Client: How does a binder hold a site that combines a strand's hydrogen-bonding edge with helices bearing both greasy and charged side chains? The target is the S4 RNA-binding domain of small ribosomal subunit protein uS4 from Methanocorpusculum labreanum.

Its sequence is: RRLQTIVYRKGLARSPKQARQLITHGHIAINGQRVSVPSYMVSIAEEAGIMYYATSSLGDEANGERQRIMNQR

The starting minibinder is: SMEMIERLLRELAIKYPNYEFRVEPADENERRLIVYRRDKNASPDEPGGGLRPFLVISSPKDIRKAIVFADMILSLFEQ

Consultant: It must replace the water around polar groups while covering nonpolar surface. All structures and outcomes here are computed, not measured. Each trial modifies the incumbent, the best design so far.

Client: Is A66Q/M72D predicted to improve on the start?

Consultant: No, it is a step backward. The binder's Met72 originally rests against target Arg66, and its Ala66 grazes target Ser56. The variant cannot be placed reliably, and neither substitution can be blamed alone.

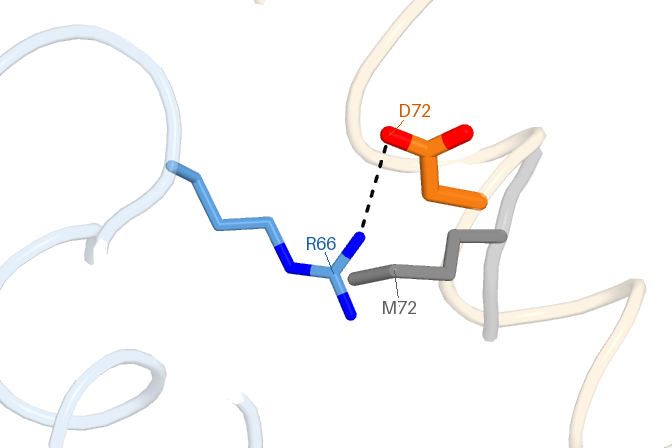
M72D beside target Arg66, with the old side chain gray, the new one orange and target residues blue. Each close-up shows one of several predicted models, with close polar atoms joined by dashes; only those that persist from model to model count as bonds in the text.

Client: Is it fair to say P60S outperforms the incumbent?

Consultant: No, predicted performance is on par. This loop position merely trades a glancing contact with target Ser56 for one with Ser57.

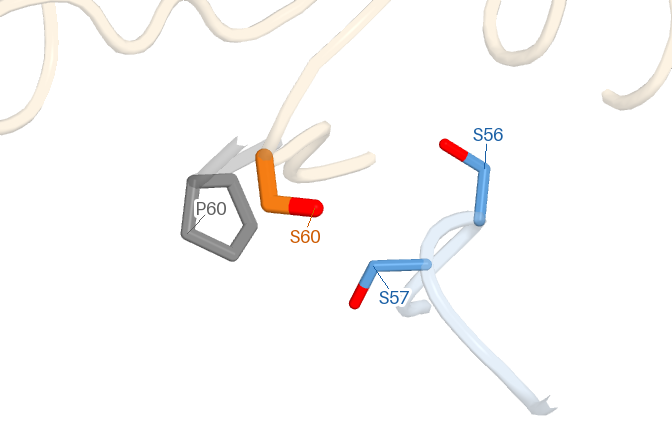
P60S beside target Ser56 and Ser57.

Client: In which direction does F69K push binding?

Consultant: Sharply upward in the predictions, so it is kept. In the binder's second helix, phenylalanine lies against target Ala54, Thr55, Ser56, Glu65 and Arg66. Lysine instead forms a salt bridge with the target's Glu65, hydrogen-bonds to its Thr55 backbone and touches its Ala62. Binder Ile57 also gains contact with target Thr55. A flexible, positive side chain probably suits this polar patch better than a ring.

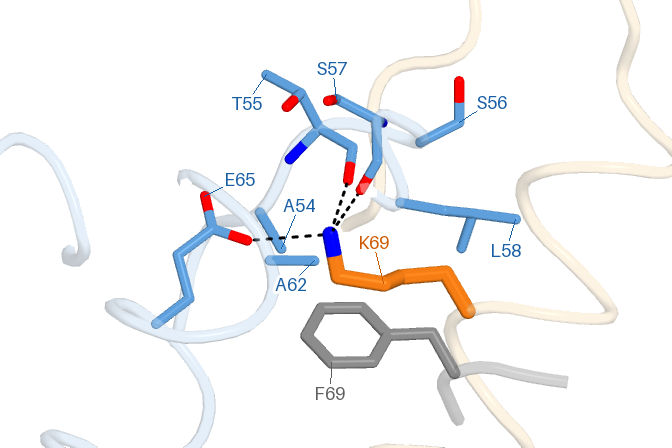
F69K with target Thr55, Ala62, Glu65 and their neighbours.

Client: Does L76D leave affinity intact?

Consultant: No, predicted affinity drops. This second-helix leucine covers target Arg66 and Met70. Aspartate still touches the methionine and forms a salt bridge with the arginine, but that apparently fails to repay the loss of nonpolar surface.

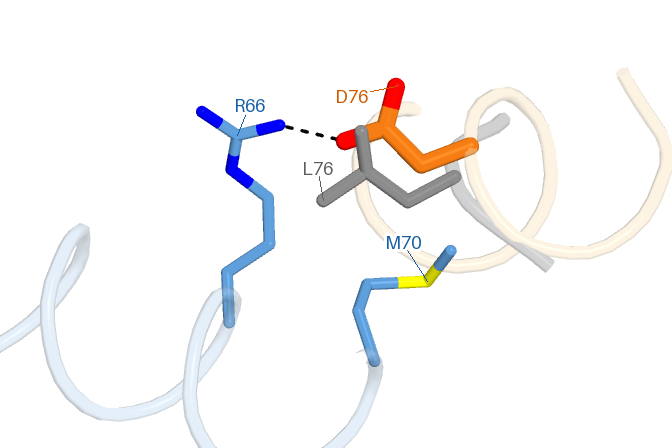
L76D beside target Arg66 and Met70.

Client: If built, would Q79E beat the incumbent?

Consultant: Probably not; it is expected to fall short. Neither residue at the binder's tail holds a steady target contact. Binder Lys69 loses its salt bridge to target Glu65 and its contact with Ala62, though why is unclear.

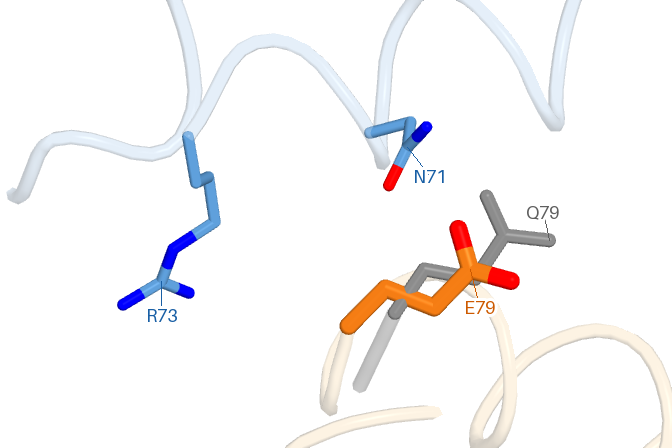
Q79E with target Asn71 and Arg73.

Client: Will F54M let the binder engage more strongly?

Consultant: No, far less strongly, by prediction. This third-strand position keeps its backbone hydrogen bond to target Tyr52, but both it and binder Phe77 stop packing against that tyrosine. The phenylalanine ring seems to support an aromatic cluster that methionine cannot.

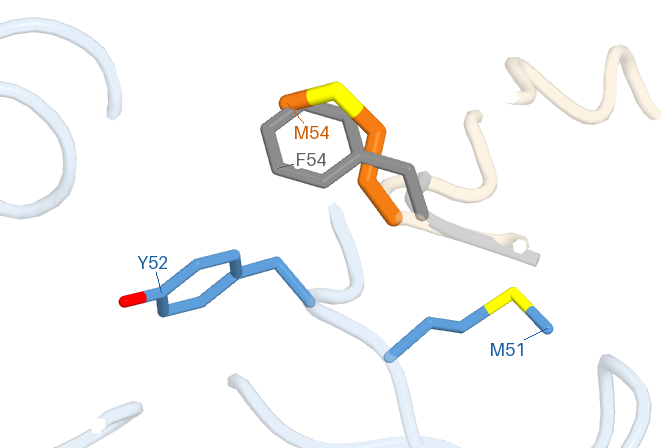
F54M beside target Met51 and Tyr52.

Client: Is R32Y/L55T predicted to be an improvement?

Consultant: No, a large step backward. In the incumbent, second-strand Arg32 hydrogen-bonds to the backbone of target Gly32, and third-strand Leu55 leans on target Tyr52. The variant has no trustworthy bound arrangement, and either substitution could be responsible.

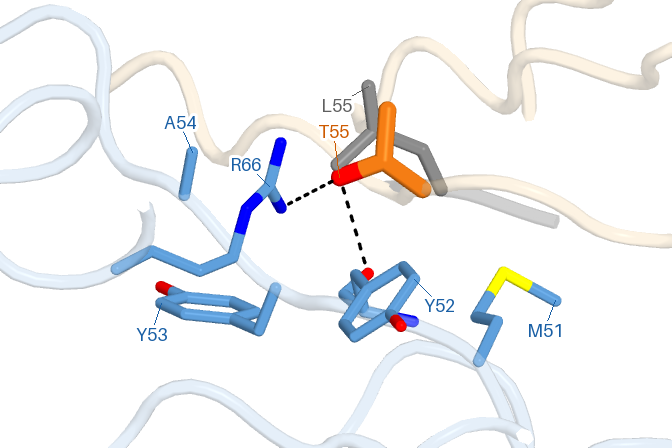
L55T with target Met51 through Ala54 and Arg66.

Client: Does I57A/F77M outperform the incumbent?

Consultant: No, it is predicted to underperform badly. Binder Ile57 lies along target Ala54 through Ser56, while binder Phe77 meets target Tyr52 and Ile69 and makes a backbone hydrogen bond to Arg73. Lost packing is plausible, but the variant's placement is too uncertain to tell.

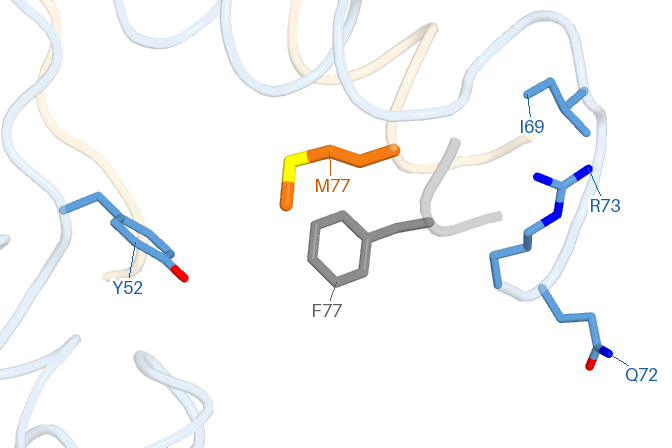
F77M with target Tyr52, Ile69, Gln72 and Arg73.

Client: Which way does F77G push binding?

Consultant: Upward, as modelled, and it joins F69K in the incumbent. Glycine gives up those contacts near the second helix's end and only brushes target Met70. However, binder Phe54 now reaches target Ile69 and Met70, while binder Lys69 exchanges target Ala62 for Ser56. Removing one ring may let another settle closer.

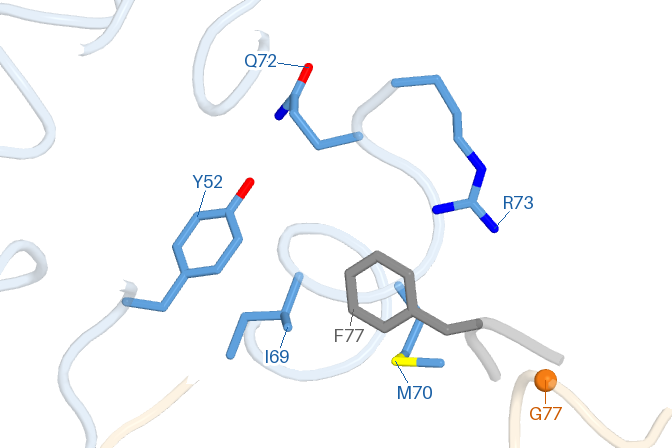
F77G with target Tyr52, Ile69, Met70 and Arg73.

Client: Does affinity stay intact with A66K/L74A?

Consultant: No, computed affinity drops steeply. These second-helix positions start with Ala66 skimming target Ser56 and Leu74 against target Met70. No dependable complex emerges, so the effects of added charge and lost bulk remain unresolved.

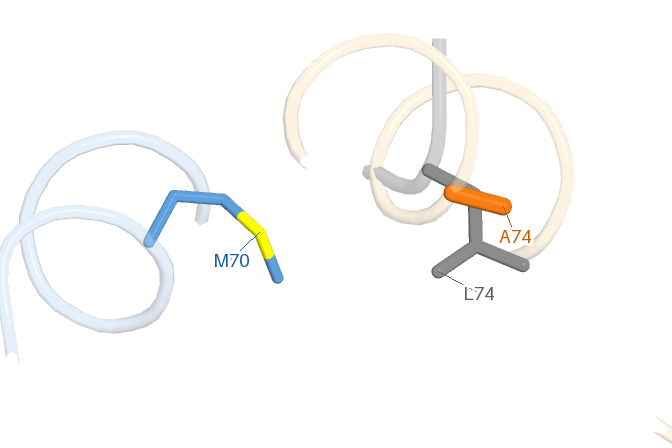
L74A beside target Met70.

Client: Would L76D, built on this incumbent, beat it?

Consultant: Probably not; it again falls short in the predictions. Leucine now spans target Arg66, Gln67 and Met70, whereas aspartate touches only the arginine. Binder Ser75 also loses its hydrogen bond to that arginine. A nearby positive charge seems insufficient reason to introduce an acid.

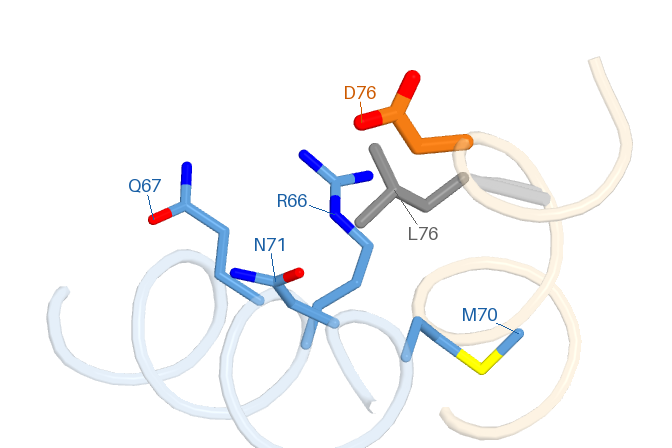
L76D with target Arg66, Gln67, Met70 and Asn71.

Client: Will L74M make the binder engage more strongly?

Consultant: No, less strongly, as modelled. Both side chains meet target Met70, so the contacts do not explain the difference.

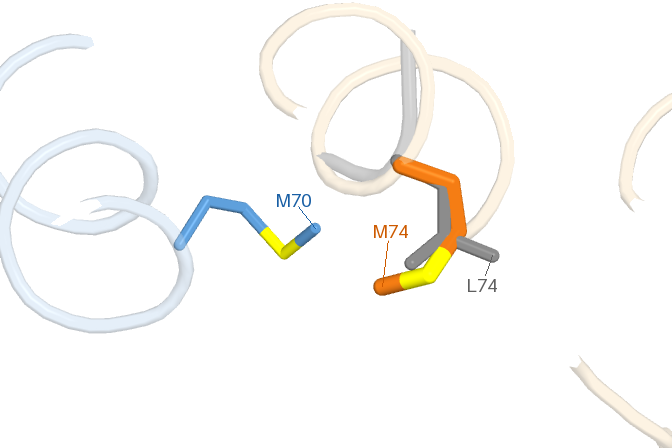
L74M beside target Met70.

Client: Is P25V/S59T an improvement on the incumbent?

Consultant: Yes, a predicted improvement, and both substitutions carry forward. Binder position 25, in the first strand, has no lasting target contact either way. In the third strand, threonine preserves serine's hydrogen bond to target Ser56. The contacts offer no explanation; valine and threonine generally favor strands and may steady the sheet, but neither earns separate credit.

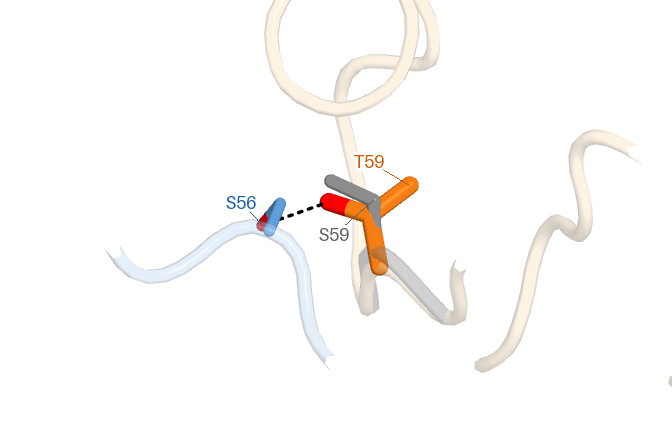
S59T beside target Ser56.

Client: Is it accurate to say L74I/L76N outperforms the incumbent?

Consultant: No, it underperforms by a wide predicted margin. Both positions lose steady contact with the target helix bearing Met70. Binder Phe54 also leaves target Ile69 and Met70, and binder Lys69 stops packing against target Ser57. Together, the substitutions appear to loosen the whole nonpolar patch.

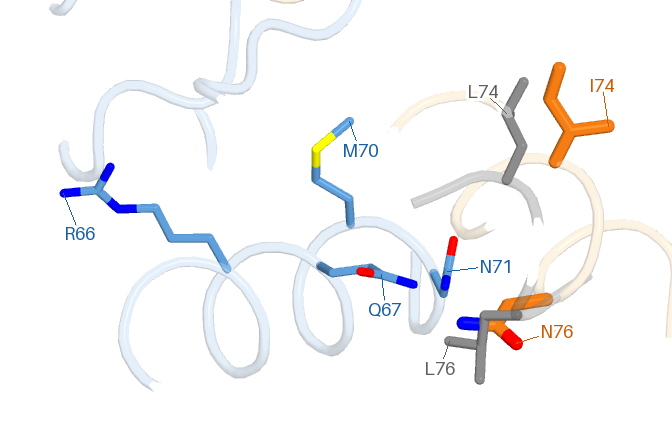
L74I/L76N with target Arg66, Gln67, Met70 and Asn71.

Client: In which direction does F54A move binding?

Consultant: Far downward, by prediction. Alanine removes the ring that spans target Tyr52, Ile69 and Met70, and no convincing bound structure remains. As with methionine here, the likely problem is lost aromatic packing.

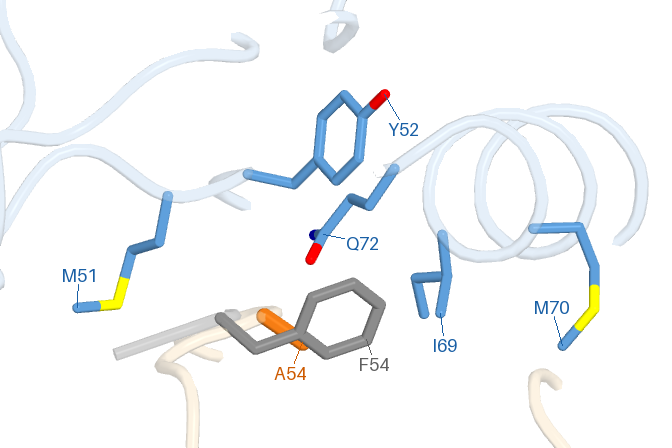
F54A with target Tyr52, Ile69, Met70 and their neighbours.

Client: Does L74A alone leave affinity intact?

Consultant: No, expected affinity drops. Alanine no longer holds target Met70. Binder Leu55 gains target Tyr53, but the binder's Phe54, Ile57 and Lys69 lose packing against target Ile69, Ala54 and Ser57, respectively. Leucine's particular shape may help seat the wider interface.

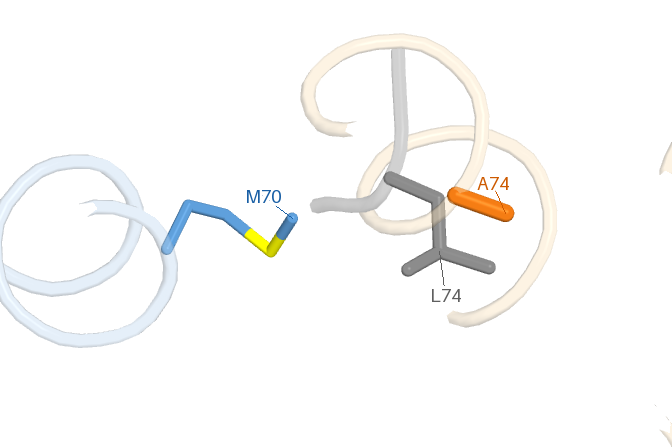
L74A with target Met70.

Client: Assuming K65H were built, would it beat the incumbent?

Consultant: Probably not; it is predicted to fall far short. Either residue at this second-helix position only grazes target Ser56. Yet binder Lys69, one turn away, loses its hydrogen bond to the target's Ser57 backbone and its packing against Ser57 and Leu58, suggesting an indirect effect.

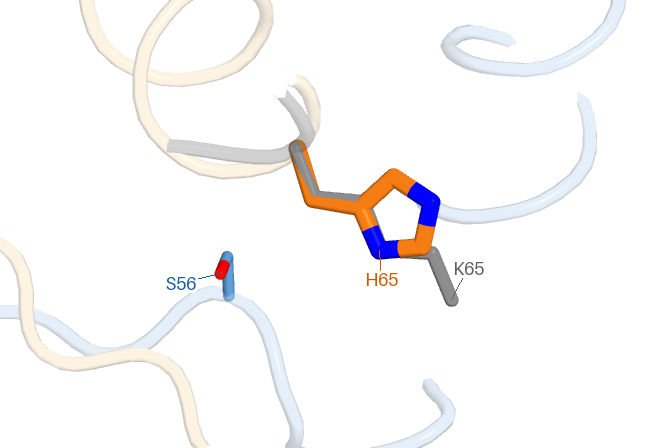
K65H beside target Ser56, with the old binder laid onto the new pose.

Client: Which design comes out best overall?

Consultant: The P25V/S59T/F69K/F77G variant, which is predicted to bind far better than the start and has a confidently modelled interface.

Its sequence is: SMEMIERLLRELAIKYPNYEFRVEVADENERRLIVYRRDKNASPDEPGGGLRPFLVISTPKDIRKAIVKADMILSLGEQ

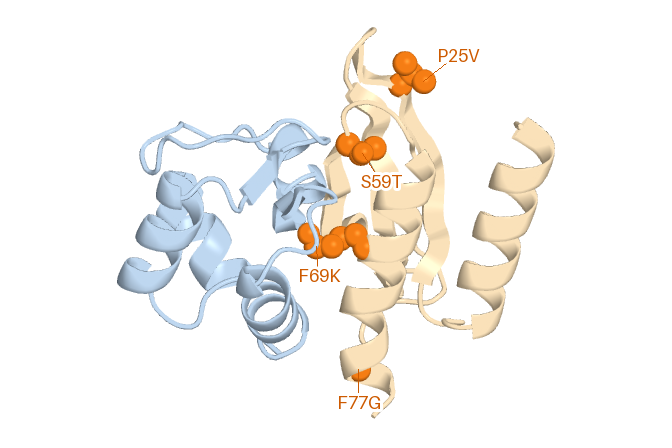
The final complex, with the target pale blue, the binder pale orange and side chains that differ from the start as orange spheres.

Client: What does this target want from a binder?

Consultant: The predictions favor a paired strand, with binder Phe54, Val56 and Ser58 making backbone hydrogen bonds to target Tyr52, Ala54 and Ser56. Around target Met70, they favor nonpolar cover from the binder's aromatic Phe54 and its leucines at 74 and 76, with glycine preferred to phenylalanine at 77. At the polar patch, they favor binder Lys69, which reaches target Glu65 and nearby backbone groups. Away from the main packing, they prefer lysine to histidine at binder position 65 and reward the strand-friendly pair Val25 and Thr59.

They argue against removing the binder's ring at 54, placing an acid at 76 or 79, or exchanging Leu74 for alanine or methionine. Judge each substitution by its neighbours too, since several predicted gains and losses come with changed contacts elsewhere.